Engineer: The target is a peptidyl-prolyl cis-trans isomerase from Actinomycetota.

Target sequence: MLETSSNGLPAVTANAGEAPTITAPTGAAPTTLQTQDIIVGTGTEIQASSTLTVHYTLMTWSNGSIVESSWSGGQPATFPLAGVIAGWQQGLPGAKVGGRRLLVIPADLGYGPNGSGPIGPNETLIFVVDIIAVS

Starting minibinder sequence: DKEYEKLLENFSEEQKEMFYELVREFREAKEKGKPSYNIIRIHFLFMKKHPDKYSIFQEAFEKYLKSL

Structure prediction before any mutation:
Amino acid sequence: MLETSSNGLPAVTANAGEAPTITAPTGAAPTTLQTQDIIVGTGTEIQASSTLTVHYTLMTWSNGSIVESSWSGGQPATFPLAGVIAGWQQGLPGAKVGGRRLLVIPADLGYGPNGSGPIGPNETLIFVVDIIAVS
Amino acid sequence: DKEYEKLLENFSEEQKEMFYELVREFREAKEKGKPSYNIIRIHFLFMKKHPDKYSIFQEAFEKYLKSL
Repeated sequence: MLETSSNGLPAVTANAGEAPTITAPTGAAPTTLQTQDIIVGTGTEIQASSTLTVHYTLMTWSNGSIVESSWSGGQPATFPLAGVIAGWQQGLPGAKVGGRRLLVIPADLGYGPNGSGPIGPNETLIFVVDIIAVS
Repeated sequence: DKEYEKLLENFSEEQKEMFYELVREFREAKEKGKPSYNIIRIHFLFMKKHPDKYSIFQEAFEKYLKSL
């Protein structure tokens, strides 16, 4: 199922258990953190102190390129929320296991004016995060 | 010896270096109260480069976190 964005956010498929398709955005990137539940989860809720097991896909707003994805390796990633980028720390609490959450993260909550690796300076990030487990 | 170190005994030197880089990034983020830009990226790079050891890598890091 493709959800067409009526709020200017990228459309994301609700195909649970499979890598999402993210429609490349058009227009100006949001300047504040935006979140949208593509699939509303029913399990354990993410807290600020949680360790997460997720699948994720990262697309850059500027060119619509998928630059990182845990789906490509076929294994979810596990890491503490407390140590990752601010956009995740602010955008993921409240999401529940079984869910898929879209995060559109301005650079100041992402990788900043210098970027990181394949992420250029001042890049707006599009993350789609599937919550597999929370501990 | 710490329990997570036993999980690393069959890692190459490069794999151990990546694991301890992850530990340093987390420790620095915790000490400075600032997010690390590299924690997600190190996971991704290890998974791409060393897929056969990635579940052990994650188990070791989870045990490291529990040891704190």

All structures and binding outcomes here are computed predictions, not experimental measurements.

What does I39Y do in the binder's third helix?

Analyst: Predicted binding is far weaker. Ile39 rests against the target's Gly83 and Val84. Tyrosine may be too bulky there, but the variant cannot be placed reliably on the target, so its contacts are unknown.

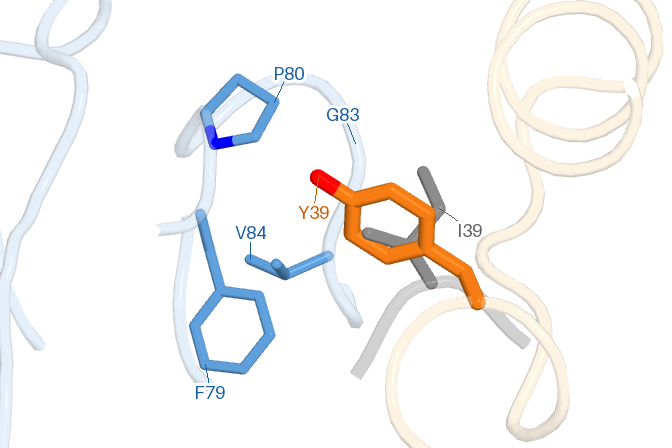
I39Y is shown near target Phe79, Pro80, Gly83 and Val84, with the old side chain gray, the new one orange and target residues blue. Dashes in these pictures mark polar contacts in a single prediction; the discussion ignores those that don't recur across predictions.

Engineer: What about M47T, further along that helix?

Analyst: Predicted affinity falls. Met47 reaches target Gly73, whereas threonine only grazes target Gln75 through Thr78. The binder shifts, gaining contacts with target Tyr111 and Ser116 but losing others, including its Ser36 backbone hydrogen bond to target Gly83.

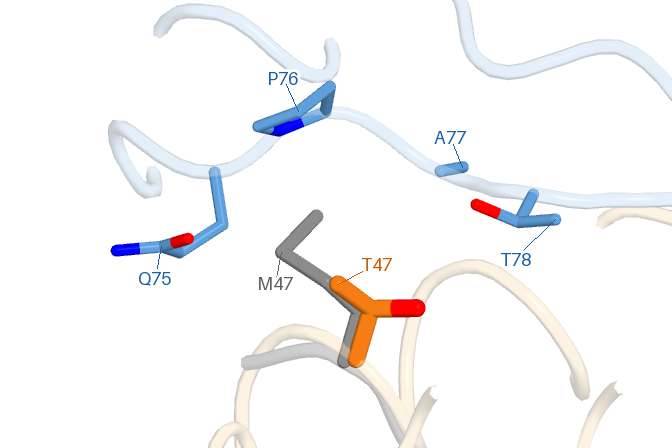
M47T is shown beside target Gln75 through Thr78, with the old binder overlaid on the new pose.

Engineer: And M47I?

Analyst: It is predicted to impair binding. Isoleucine meets target Gln75 and Ala77 instead of Gly73, and binder Gln58 loses its hydrogen bond to the backbone of target Pro76. Hydrophobicity alone seems insufficient here. The starting design remains the running best.

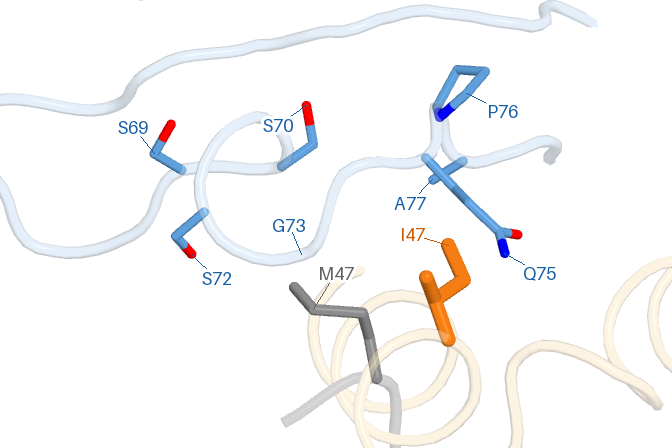
M47I appears with target Gly73, Gln75, Ala77 and their neighbors.

Engineer: How does F26L fare in the second helix?

Analyst: Predicted binding is stronger. Both side chains lie against target Pro80, so the contacts don't explain the gain, though the smaller leucine may fit the proline ring more comfortably. F26L is carried forward.

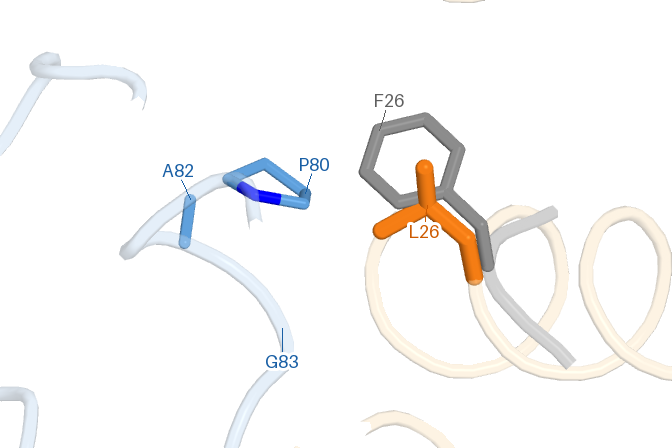
F26L is drawn beside target Pro80, Ala82 and Gly83.

Engineer: What happens with L65I in the fourth helix?

Analyst: Predicted affinity rises. Isoleucine keeps leucine's contact with target Pro80 and adds target Thr51, perhaps because its branching suits that surface. Binder His43 trades a hydrogen bond to the target's Thr78 backbone for contact with Ala77, while binder Gln58 settles against that threonine. This variant becomes the running best.

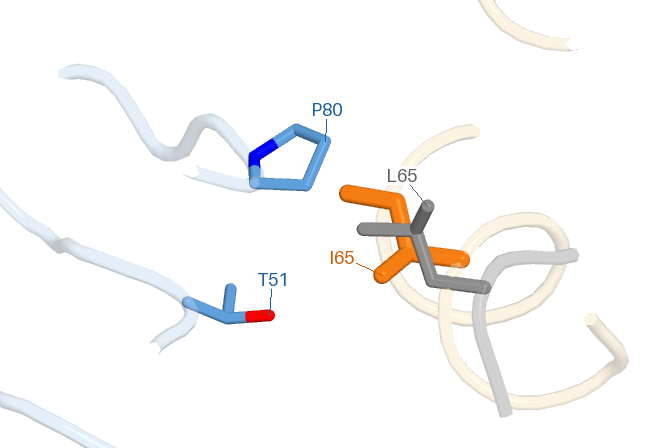
L65I is shown with target Thr51 and Pro80.

Engineer: And Y37I, in the loop before the third helix?

Analyst: This variant is predicted to bind more tightly. Tyrosine touches target Gly110 and Tyr111, while isoleucine keeps only Tyr111. Binder Arg41 leaves target Pro118 to meet Tyr111 and hydrogen-bond to target Ser116, so removing the ring may give it room. Y37I joins F26L and L65I in the running best.

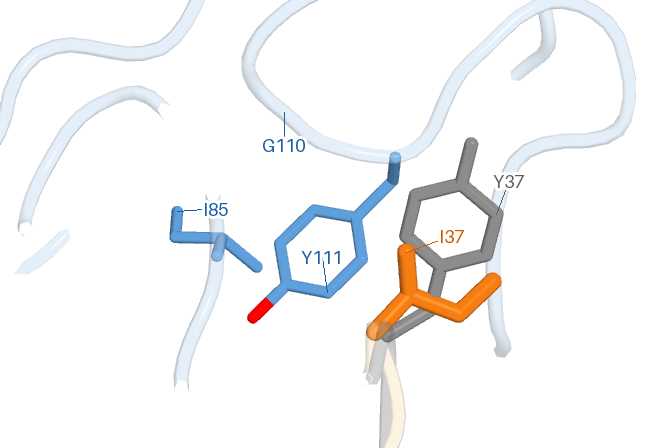
Y37I appears near target Ile85, Gly110 and Tyr111.

Engineer: What does I39L do?

Analyst: It is predicted to weaken binding sharply. In the running best, Ile39 touches target Phe79, Gly83 and Val84, and leucine retains only Gly83. The two side chains are the same size, which suggests that this spot depends on isoleucine's shape, with its branch close to the backbone.

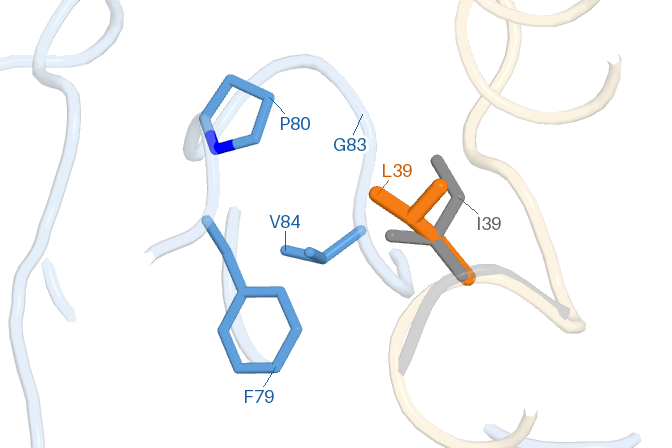
I39L is drawn with target Phe79, Pro80, Gly83 and Val84.

Engineer: How about I37P in the loop?

Analyst: Predicted binding is weaker. Proline still touches target Tyr111, but binder Arg41 moves off that ring and back to target Pro118, a contact it also makes when position 37 is tyrosine. Isoleucine may position the arginine better than either alternative.

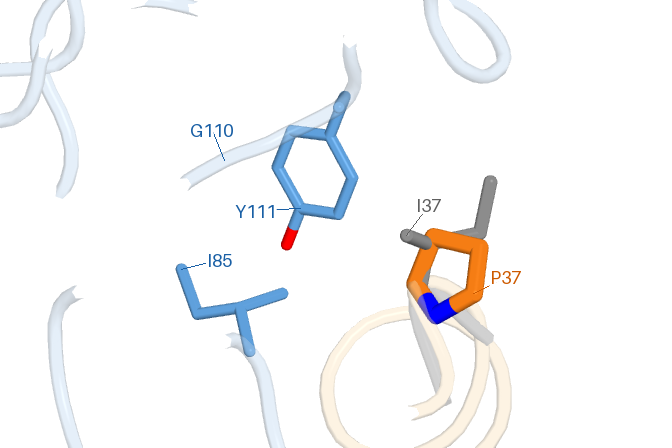
I37P is shown beside target Ile85, Gly110 and Tyr111.

Engineer: What comes of I40M in the third helix?

Analyst: Predicted affinity is essentially unchanged. Methionine keeps the contacts with target Phe79, Val84 and Trp88, exchanging Tyr56 for Ile85 and Phe127, while binder Ile39 loses target Val84. This hydrophobic pocket appears to accept either shape. Ile40 stays.

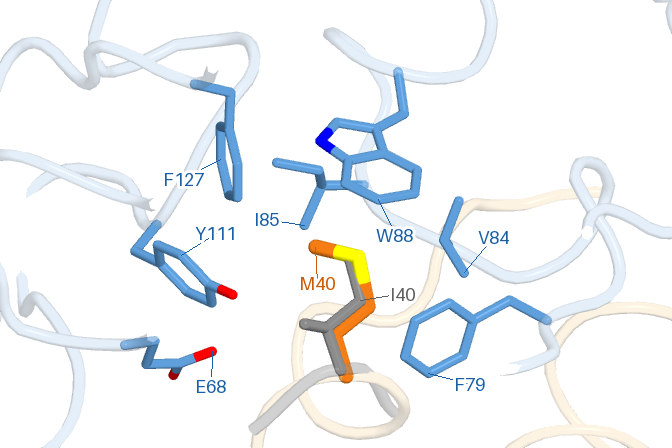
I40M appears among target Phe79, Val84, Ile85, Trp88 and Phe127.

Engineer: And P35T in the loop?

Analyst: Predicted affinity falls steeply. Threonine keeps proline's contacts with target Ile85 and Ala86 and even adds Val84, though binder Gln58 no longer rests on target Thr78. The contacts hardly explain so large a drop; proline's rigid ring may hold the loop in shape.

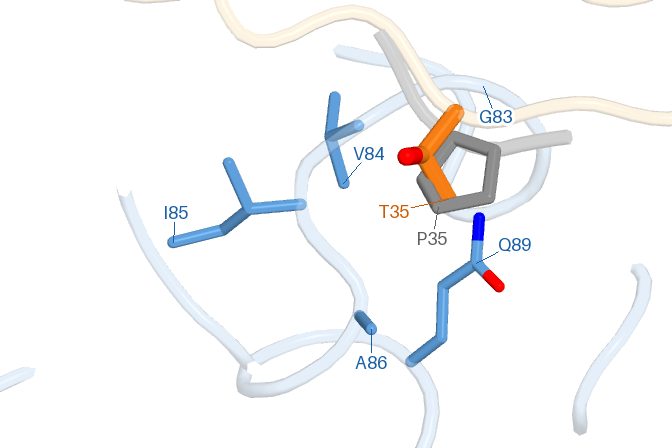
P35T is drawn near target Val84, Ile85 and Ala86.

Engineer: What does I65V do in the fourth helix?

Analyst: The variant is predicted to bind much more weakly. Valine, one carbon smaller, keeps target Pro80 but misses Thr51, and binder Gln58 loses its packing against target Thr78. Leucine also misses Thr51, so both isoleucine's branching and its reach probably matter.

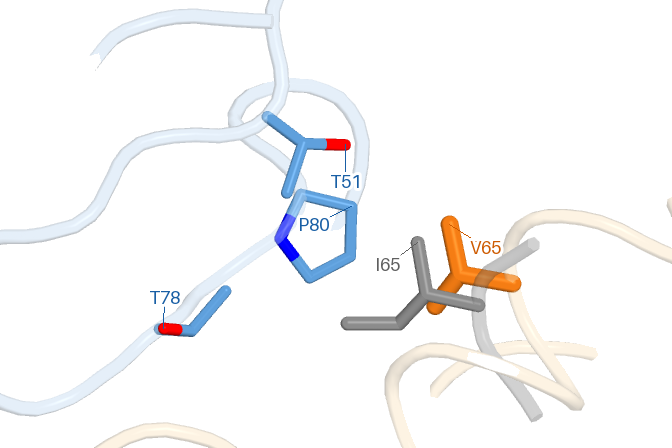
I65V is shown with target Thr51, Thr78 and Pro80.

Engineer: How does M47Q fare?

Analyst: It is predicted to impair binding severely. Glutamine touches target Gly73 as methionine does, yet binder His43, Gln58 and Ile65 lose their packing against target Ala77, Thr78 and Thr51, respectively. A polar amide seems a poor replacement for a nonpolar chain of similar length.

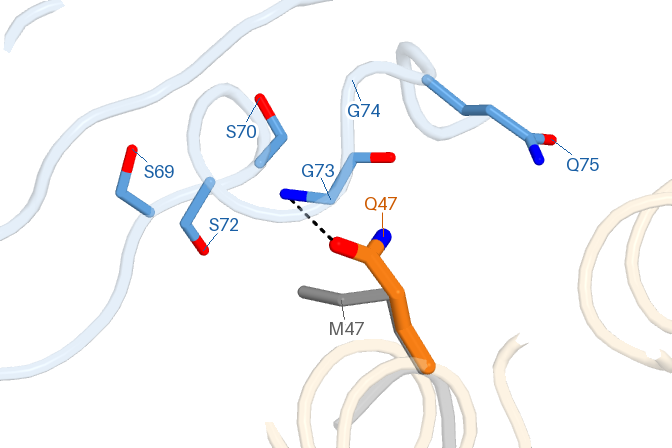
M47Q appears beside target Ser72, Gly73 and Gln75.

Engineer: What about F44Y in the third helix?

Analyst: Predicted binding stays about level. Either ring lies against target Glu68 and Ser69, and the added hydroxyl finds no new partner. The running best keeps Phe44.

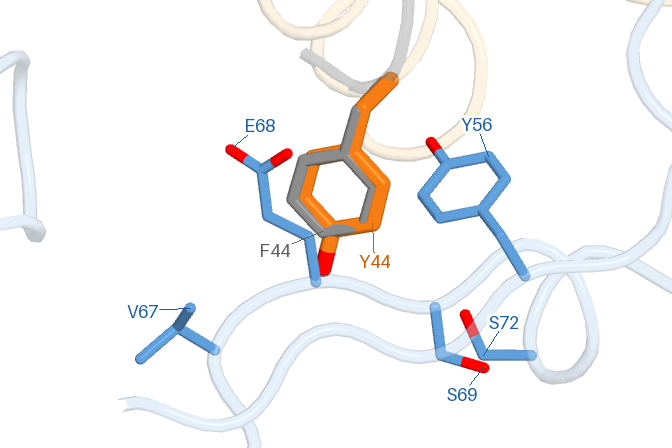
F44Y is drawn with target Tyr56, Glu68 and Ser69.

Engineer: And M47N?

Analyst: Predicted affinity falls. Asparagine only brushes target Gly73, and the same packing elsewhere is lost as with glutamine. Taken together, the substitutions here suggest a need for a side chain that is both long and nonpolar, although the contacts don't explain why glutamine costs more than asparagine.

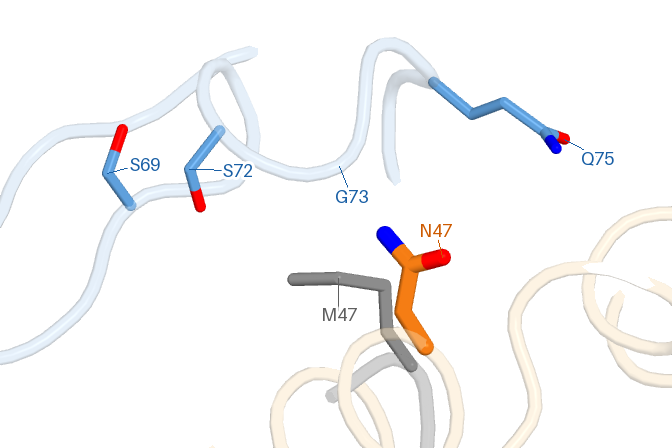
M47N is shown near target Ser69, Ser72, Gly73 and Gln75.

Engineer: What happens with H43L, a turn earlier in that helix?

Analyst: This substitution is predicted to weaken binding. Histidine spans target Ala77 and Phe79, while leucine touches only Phe79. Despite some new contacts elsewhere, binder Ile39 loses target Phe79, and binder Arg41 loses target Tyr111 and its hydrogen bond to Ser116. The flat ring may help seat this helix.

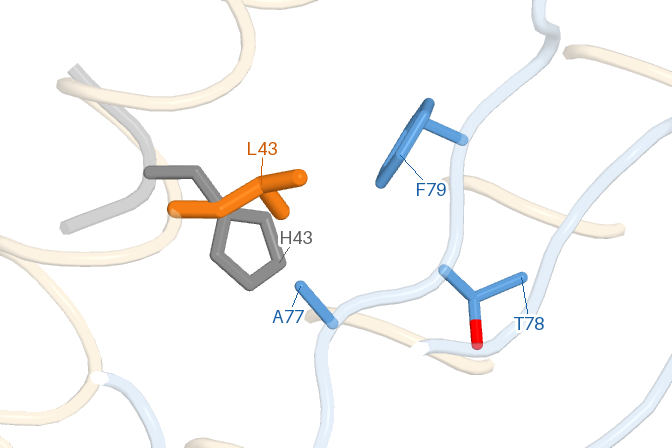
H43L appears with target Ala77, Thr78 and Phe79.

Engineer: What does L26F do in the second helix?

Analyst: Predicted binding is far weaker. The restored phenylalanine touches target Pro80 just as leucine does, but binder Ile39, His43 and Gln58 lose their packing against target Phe79, Ala77 and Thr78, respectively. The larger ring may keep the neighboring helices from settling onto that strand.

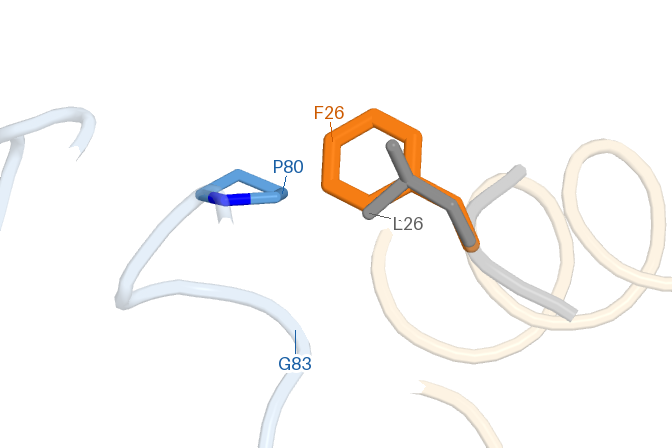
L26F is drawn beside target Pro80 and Gly83.

Engineer: Which design is best overall?

Analyst: The one carrying F26L+Y37I+L65I, which is predicted to bind far more tightly than the start, with a confidently modelled interface.

Its sequence: DKEYEKLLENFSEEQKEMFYELVRELREAKEKGKPSINIIRIHFLFMKKHPDKYSIFQEAFEKYIKSL

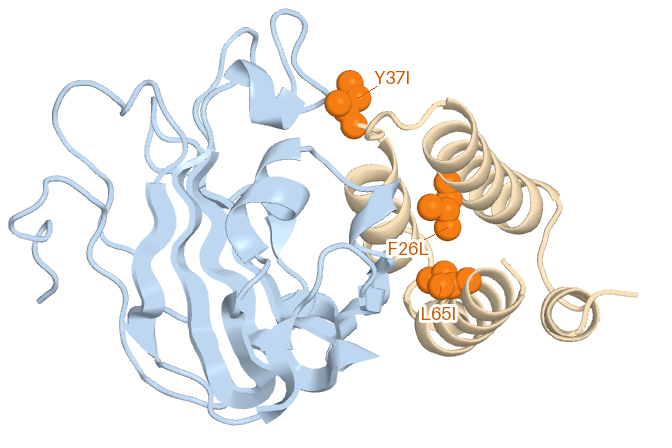
The final complex is shown with the target pale blue, the binder pale orange and the side chains of F26L+Y37I+L65I as orange spheres.

Engineer: What does this target want from a binder?

Analyst: The predictions favor closely fitted nonpolar side chains. Binder Ile39 covers target Phe79, Gly83 and Val84, while isoleucine or methionine at 40 fills the pocket by target Trp88. Around target Pro80, they favor leucine at binder position 26 and isoleucine at 65, which also reaches target Thr51.

In the binder's loop, they favor Pro35 against target Ile85 and Ala86, and Ile37 against target Tyr111. Its third helix does best with histidine at 43 and methionine at 47, and accepts phenylalanine or tyrosine at 44. The modelled interface also includes hydrogen bonds from binder Ser36, Arg41, Gln58 and Glu62, and an Arg41 salt bridge to target Glu68, though no variant tests those residues directly.

The predictions argue against tyrosine or leucine at 39, phenylalanine at 26, threonine at 35, proline or tyrosine at 37, leucine at 43, valine or leucine at 65, and short or polar side chains at 47.